# A minibinder on the helices of FliS

A lone tryptophan lay among the nonpolar side chains of the binding site on the target, the flagellar secretion chaperone FliS from Gammaproteobacteria. In the starting design, a four-helix minibinder of 67 residues, a phenylalanine rested against it.

Target sequence: MKKKGLGAYKQQEKAGVEASDSVQLVGVLFTKLMDNLAKASHHIERKDFSNKSDRLSLSIEILLVLEQSLDFQKGGDLASNLQSLYLYCIRRLTEANASNDLAAISEVVGLLKEIQEAWNYISVPKAAIATVQ

Starting binder: SIAEMLRDFAGQAPEAYAEIFNGRVFRDPELRRRKIRLLREIIENDEDDEEELRVMERWIDRLEAAQ

Predicted complex (target, then binder):
Amino acid sequence: MKKKGLGAYKQQEKAGVEASDSVQLVGVLFTKLMDNLAKASHHIERKDFSNKSDRLSLSIEILLVLEQSLDFQKGGDLASNLQSLYLYCIRRLTEANASNDLAAISEVVGLLKEIQEAWNYISVPKAAIATVQ
Amino acid sequence: SIAEMLRDFAGQAPEAYAEIFNGRVFRDPELRRRKIRLLREIIENDEDDEEELRVMERWIDRLEAAQ
Repeated sequence: MKKKGLGAYKQQEKAGVEASDSVQLVGVLFTKLMDNLAKASHHIERKDFSNKSDRLSLSIEILLVLEQSLDFQKGGDLASNLQSLYLYCIRRLTEANASNDLAAISEVVGLLKEIQEAWNYISVPKAAIATVQ
Repeated sequence: SIAEMLRDFAGQAPEAYAEIFNGRVFRDPELRRRKIRLLREIIENDEDDEEELRVMERWIDRLEAAQ
């Protein structure tokens, strides 16, 4: 099948696919966040500071939206810890943007990679999880 | 750690985790608009594969329908 129209996907989403779509969105946002952080580091190395600023600004906006989307009633301590991590990462990236600090970007990548990997682990069907080394 | 907390939730329904990460979007109109703007900015400024684009476009439509 080449592709379905957007309206057809919306109808299928009404049939109960919305939880899967929410899982997919978080995964996509983490992938884009990590890609943009890697690009920002590359731009610093090449002294392309305008493009570095664009990449870090987008990365910071992703983190702000992730932080604002947290549900503290359902998430409790997990949501609070995620909020603290996201706000820390935003502060570190804001500092890295001002000072072109590659080590700060690397620190943030390391912290967020732990969350991305844990997210990927819980969003894979149980049968696939059982086969992961 | 956060990773340990996520793994502790792994024995529960996965859709509950998605609501923790995304749950406020349907209760906060300003957040909906901000998320729509963000997704559009990502689509314009990044190279996205087909699946990433499909996911983001579906969410833009869903969020716009909720406004």

Every structure and binding verdict here came from a prediction of the interface, not from a measurement. Each variant was made from the best design so far, called the parent, and its swaps were carried forward only if it outranked that parent.

## Helix 2 and the start of helix 3

Following Y17V and N22L, predicted binding to the target was enhanced. In binder helix 2, Tyr17 had rested on target Ile122, while the smaller Val17 met both Ile122 and Trp119. Binder Asn22 had hydrogen-bonded to the backbone of target Ser22, and Leu22 traded that bond for contact with target Leu25 and Val26. Both swaps plausibly improved the fit to a nonpolar surface, though their shares could not be separated. This variant became the parent.

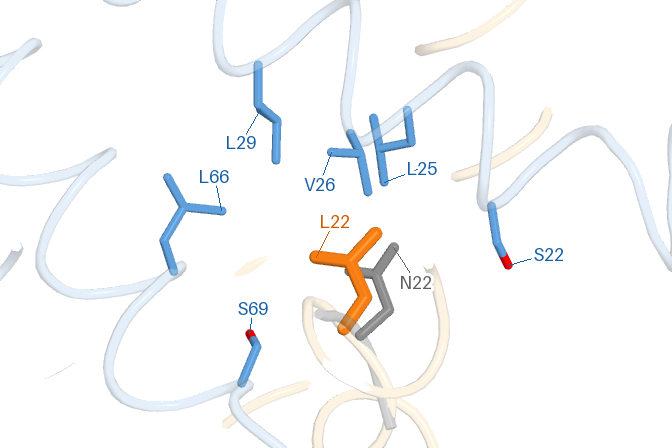
N22L beside target Ser22, Leu25 and Val26, with the old side chain in gray, the new one in orange and target residues in blue. Here and below, any dashes link polar atoms that lie close in one sampled model; the discussion ignores those that don't recur across predictions.

The G11Q and L31T variant was predicted to be a worse binder than the parent. Binder position 11 had no lasting contact as either glycine or glutamine. In helix 3, Leu31 had lain against target Gln68 and Ser69, and Thr31 held neither. Threonine was probably too short for the gap, although replacing a loop glycine could also have strained the backbone.

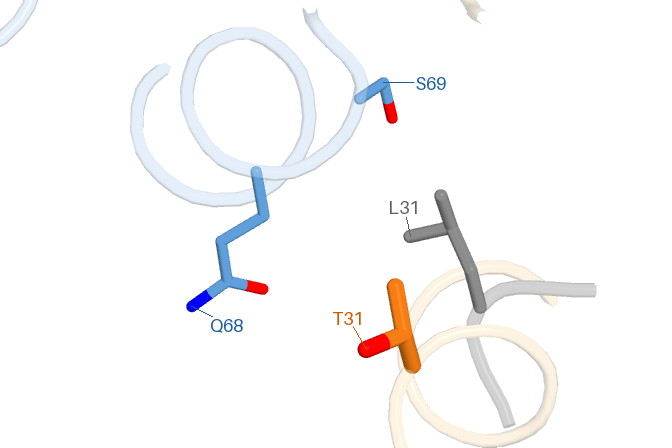
L31T with target Gln68 and Ser69.

## The terminal helices

The modelled interface for L6I with W59M rated better than that of the parent. In binder helix 1, Leu6 had touched target Ala118, Trp119 and Ile122. Ile6 gave up Trp119 but added target Leu78 and Ile115, suggesting that its branching suited this hydrophobic patch. In helix 4, Met59 stayed on target Asp21 and Leu25, without the tryptophan's Ser22 contact or its hydrogen bond to the Asp21 backbone. Either swap could have supplied the gain, and both entered the new parent.

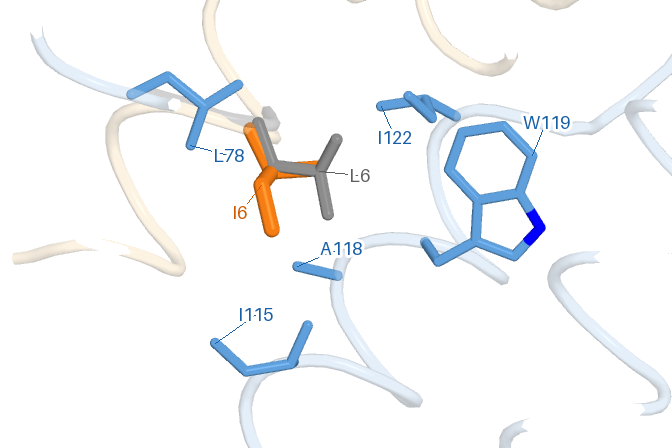
L6I among target Leu78, Ile115, Ala118, Trp119 and Ile122.

## The acidic loop

After D46E and D48V, computed binding was reduced. Binder Asp46 had hydrogen-bonded to target Asn36 and formed salt bridges with Lys39 and Arg55. Glu46 lost the Lys39 bridge and picked up target Leu58. Binder Asp48 had paired with target Lys32, which the uncharged Val48 only grazed. Weaker charge pairing with this basic patch was a likely cost.

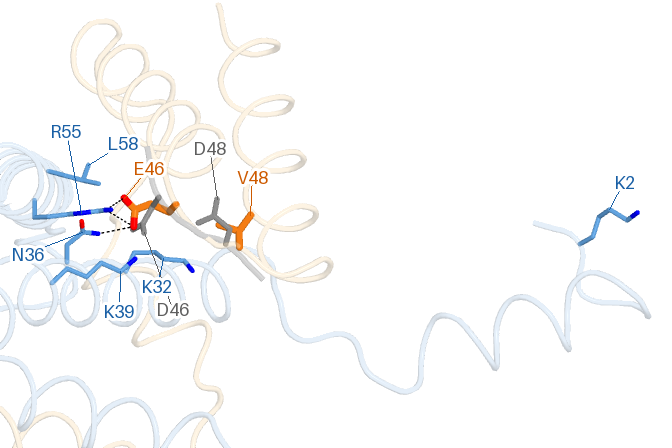
D46E and D48V near target Lys32, Asn36, Lys39, Arg55 and Leu58.

The M5Q and D46E variant was expected to bind about as well as the parent, which stayed in place. Binder Met5 had touched target Asp77 and Leu78, whereas Gln5 kept Leu78 and hydrogen-bonded to target Asn81. This time Glu46 retained all the aspartate's polar partners while adding target Leu58. The longer acid therefore seemed tolerable, which cast suspicion on D48V in the previous variant.

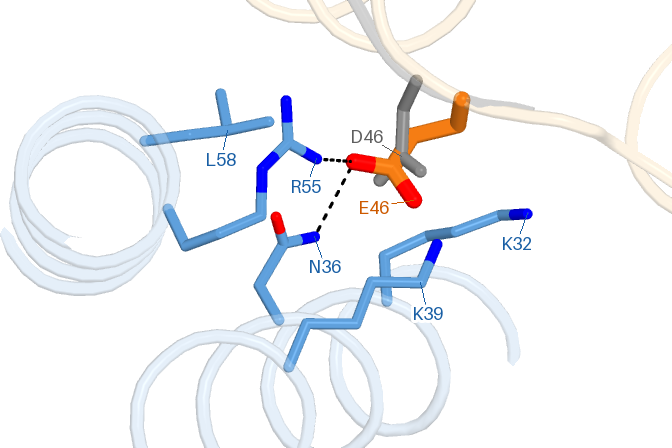
D46E with target Asn36, Lys39, Arg55 and Leu58.

## Helix 2 and the surrounding contacts

The predicted interface for E15D with L53E was far worse than the parent's. Binder Glu15 had leaned on target Val23, while the shorter Asp15 hydrogen-bonded to target Ser20 instead. In helix 4, Leu53 had touched target Lys2, but Glu53 found no stable partner despite its complementary charge. Lost nonpolar contact may have mattered, though these modest changes did not fully explain so large a drop.

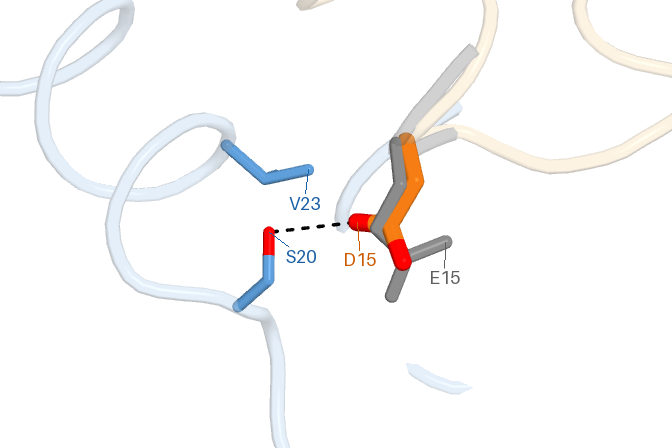
E15D with target Ser20 and Val23.

Following I20A and D46E, predicted binding was sharply reduced. Binder Ile20 had covered target Lys74, Gly75 and Leu78, and Ala20 preserved only the backbone hydrogen bond to target Asp71. Binder Glu46 held target Arg55 and touched Leu58 but lost Asn36 and Lys39. Since D46E had appeared in a neutral variant, the space vacated by isoleucine was the likelier cause.

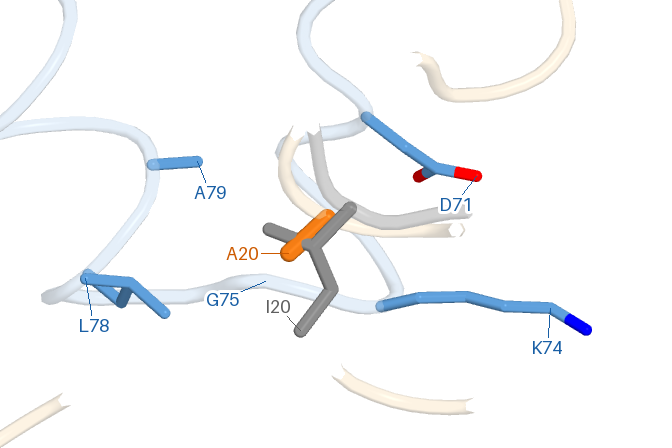
I20A beside target Asp71, Lys74, Gly75 and Leu78.

The I20A and V55T variant was modelled as a much worse binder than the parent. Binder Ala20 again kept its backbone bond and lost the side-chain packing. In helix 4, Val55 had touched target Gln24, Leu25 and Val28, while the similarly shaped but polar Thr55 gained a hydrogen bond to Gln24 and lost Leu25. The recurrence suggested that position 20 needed bulk, though threonine may have added to the penalty.

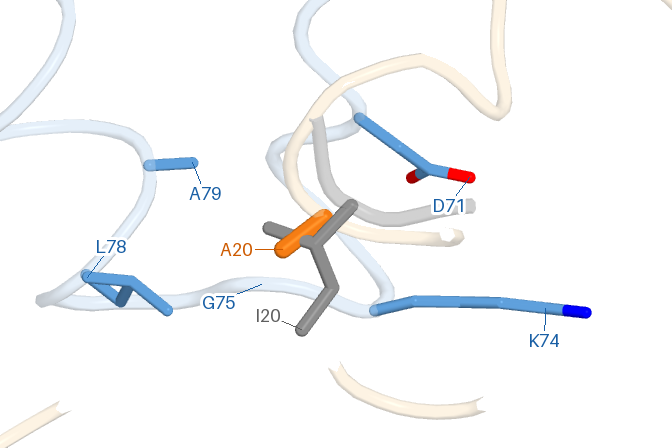
I20A facing target Lys74, Gly75, Leu78 and Ala79.

For E15M with I42A, the computed interface fell far below that of the parent. Binder Met15 touched target Ala19 in place of Val23. In helix 3, Ile42 had spanned target Lys32, Leu58 and Ile62, but Ala42 reached only Leu58. The binder also shifted on the target, and its Leu31 and Arg34 lost their packing against target Gln68. Removing a hydrophobic support may have unseated helix 3.

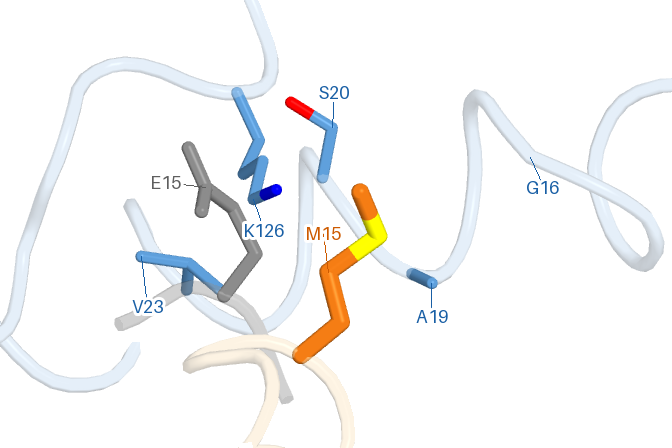
E15M near target Ala19 and Val23, with the old binder laid onto the new pose.

With F9L and L31H, expected binding was reduced. Binder Phe9 had rested on target Leu78, which the smaller Leu9 scarcely reached. Binder His31 kept target Gln68 but lost Ser69, and elsewhere binder Phe21 lost target Ile115. Both swaps thinned the packing, so either could have been responsible.

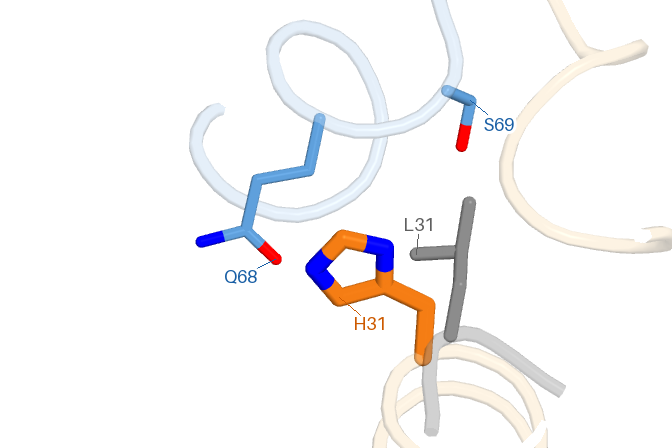
L31H with target Gln68 and Ser69.

The A18G and I20A variant was predicted to bind far less well than the parent. Binder Ala18 had nestled against target Ser22, Val23 and Trp119, whereas Gly18 merely brushed the first two. Ala20 once more let go of target Lys74, Gly75 and Leu78. Helix 2 thus lost packing at both positions, and glycine's flexibility may also have made it less stable.

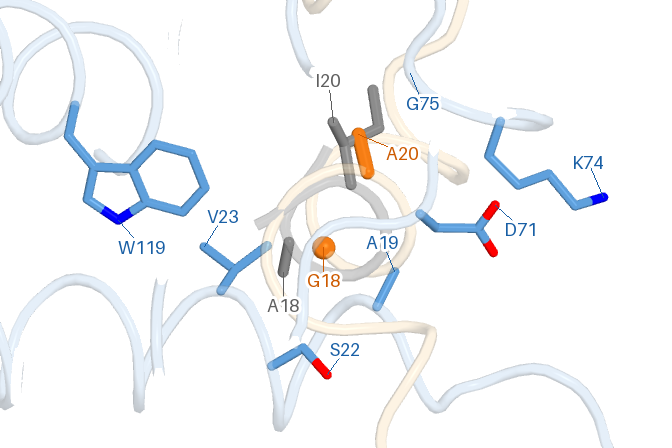
A18G and I20A with target Ser22, Val23, Asp71, Lys74, Gly75 and Trp119.

## The hydrophobic face around target Trp119

The modelled interface for I2H with V17M was far poorer than the parent's. Binder Ile2 had sat among target Asn81, Leu82, Leu85 and Ile115, but His2 lay against target Leu111 and Glu114 instead. Binder Met17 kept target Trp119 and Ile122 and extended to Leu78, while binder Ile6 lost Leu78 and Ile115. The contacts of helix 1 may have been disturbed by the polar histidine, by crowding from methionine, or by both.

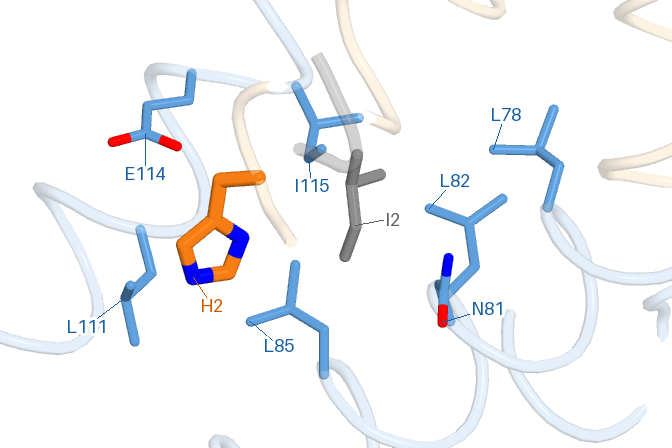
I2H among target Asn81, Leu82, Leu85, Leu111, Glu114 and Ile115.

Following A18Q and N45W, computed binding was greatly reduced. Binder Gln18 retained target Val23 but lost the alanine's contacts with Ser22 and Trp119. Binder Asn45 had only skimmed target Arg55, and Trp45 gained target Asp54 and Leu58 without rescuing the variant. Together with the glycine variant, this suggested an alanine-sized space at position 18, although neither swap there was tested alone.

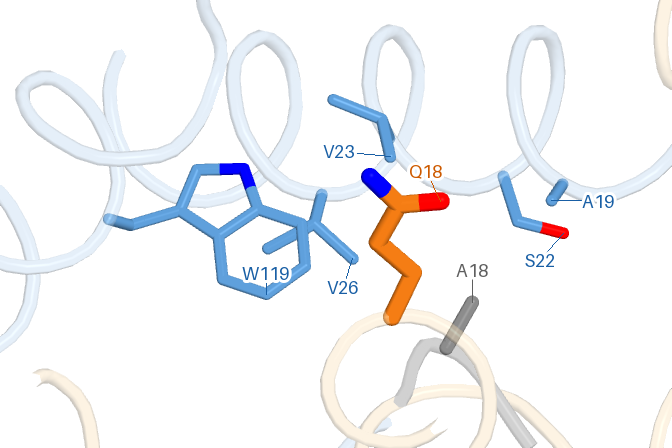
A18Q beside target Ser22, Val23 and Trp119.

## The binder's arginines and the interface edges

The A10G and R34P variant was a weaker predicted binder than the parent. Binder position 10 made only marginal contact before and after. Binder Arg34 had formed a salt bridge with target Glu61, lain along Val65 and Gln68, and hydrogen-bonded to Gln68. Pro34 left just a glancing contact with Val65. Those losses, and proline's tendency to disrupt a helix, offered a reasonable explanation.

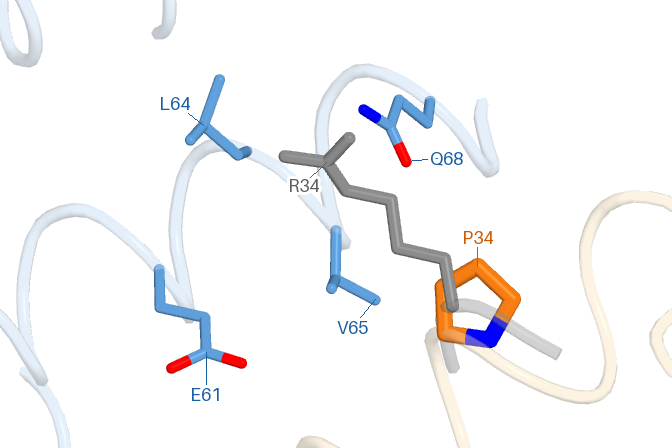
R34P with target Glu61, Val65 and Gln68.

The computed interface for R7I with Q67E ranked below that of the parent. Binder Arg7 had stretched across target Ala118 and Tyr121, and Ile7 kept only Tyr121. The binder's last residue had no persistent contact in either form. Arginine's reach may have been useful, but both swaps also made the binder more negative, leaving the cause uncertain.

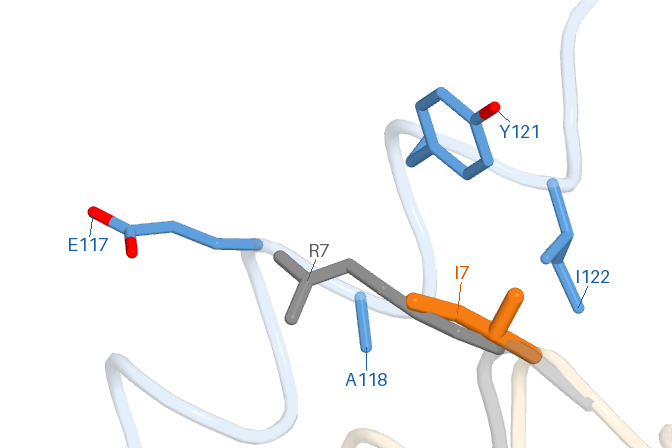
R7I beside target Ala118 and Tyr121.

After G11W and M59T, predicted binding was essentially unaltered, and the parent was retained. Binder Gly11 had been at the edge of contact with target Lys126, and Trp11 found no firm partner. Binder Thr59 kept target Leu25 while losing Asp21. Position 59 apparently did not require a large side chain, and every residue tried there reached Leu25.

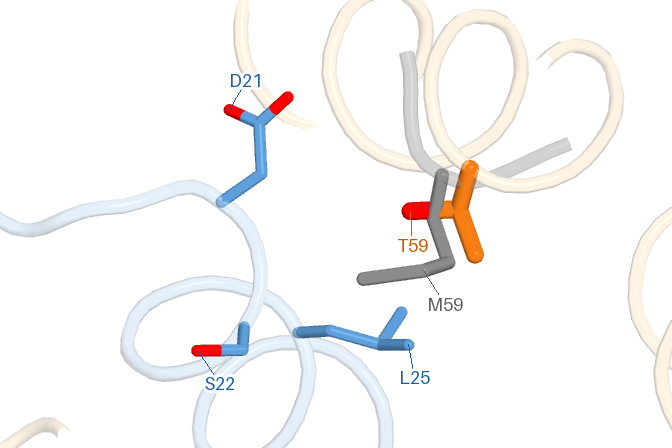
M59T near target Asp21, Ser22 and Leu25.

## The target stretch from Gln68 to Leu78

The I20A and L31A variant was expected to be a far worse binder than the parent. Binder Ala20 kept its backbone bond to target Asp71 but none of the isoleucine's packing, and Ala31 lost target Gln68 and Ser69. Every variant containing I20A had now fallen steeply whatever the accompanying swap, which strongly implicated the missing isoleucine.

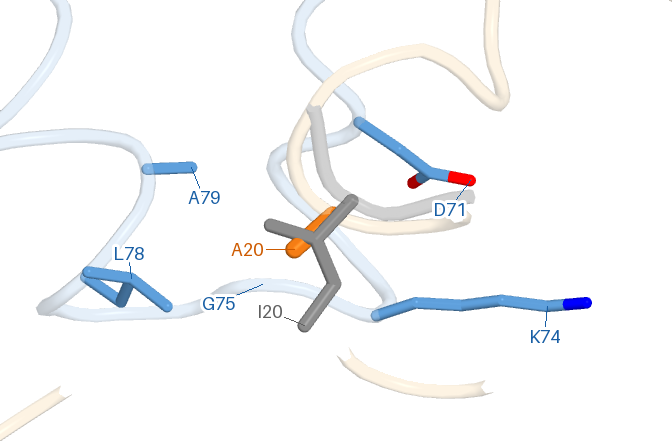
I20A with target Asp71, Lys74, Gly75 and Leu78.

The predicted interface for L31V with D46E was worse than that of the parent. Binder Val31 held target Gln68 but not Ser69. Binder Glu46 kept target Asn36 and Arg55, added Leu58 and lost Lys39. Every replacement for Leu31 had lost Ser69 and belonged to a poorer variant, suggesting that leucine fitted best, though a second swap was always present.

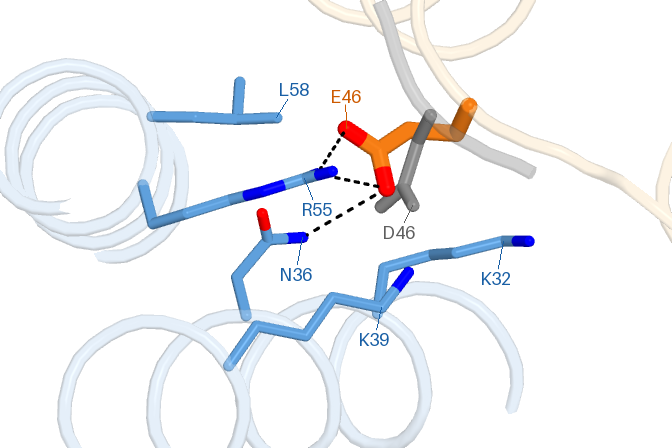
D46E among target Asn36, Lys39, Arg55 and Leu58.

## The whole interface

The best design was the third variant, which carried L6I, Y17V, N22L and W59M. Its predicted binding was far better than that of the starting design, and its interface was modelled with confidence.

Final binder: SIAEMIRDFAGQAPEAVAEIFLGRVFRDPELRRRKIRLLREIIENDEDDEEELRVMERMIDRLEAAQ

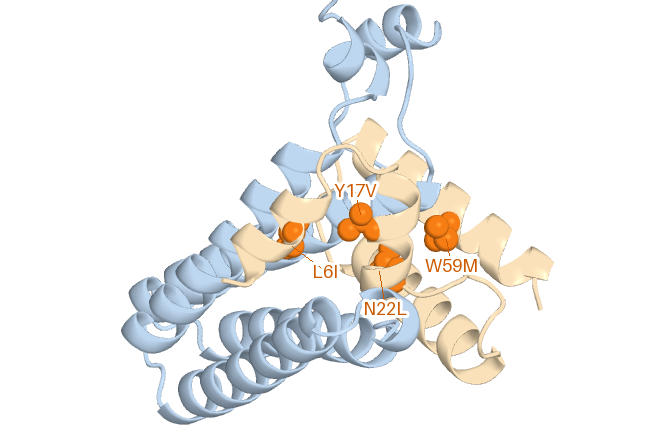
The final complex, with the target in pale blue, the binder in pale orange and the side chains changed by L6I, Y17V, N22L and W59M as orange spheres.

The predictions favored closely fitted nonpolar side chains on binder helix 2. The strongest case was for Ile20 against target Lys74, Gly75 and Leu78. Compact Val17 and Ala18 joined the unvaried Phe21 around target Trp119, and binder Leu22 covered target Leu25 and Val26. On helix 1, the favored design used Ile2, Ile6 and Phe9 over the target patch containing Leu78 and Ile115. On helix 3, it used Leu31 to reach target Gln68 and Ser69, and Ile42 to span target Leu58 and Ile62.

Around this packing, the predictions favored complementary charges: binder Arg34 opposite target Glu61, and acids at binder positions 46 and 48 opposite target Lys32, Lys39 and Arg55. Binder positions 5 and 59 appeared more permissive. As far as paired swaps could show, the changes to avoid were shrinking the hydrophobic supports, putting polar residues at positions 2, 31 or 53, resizing Ala18, removing salt bridges, and introducing glycine or proline into a contacting helix.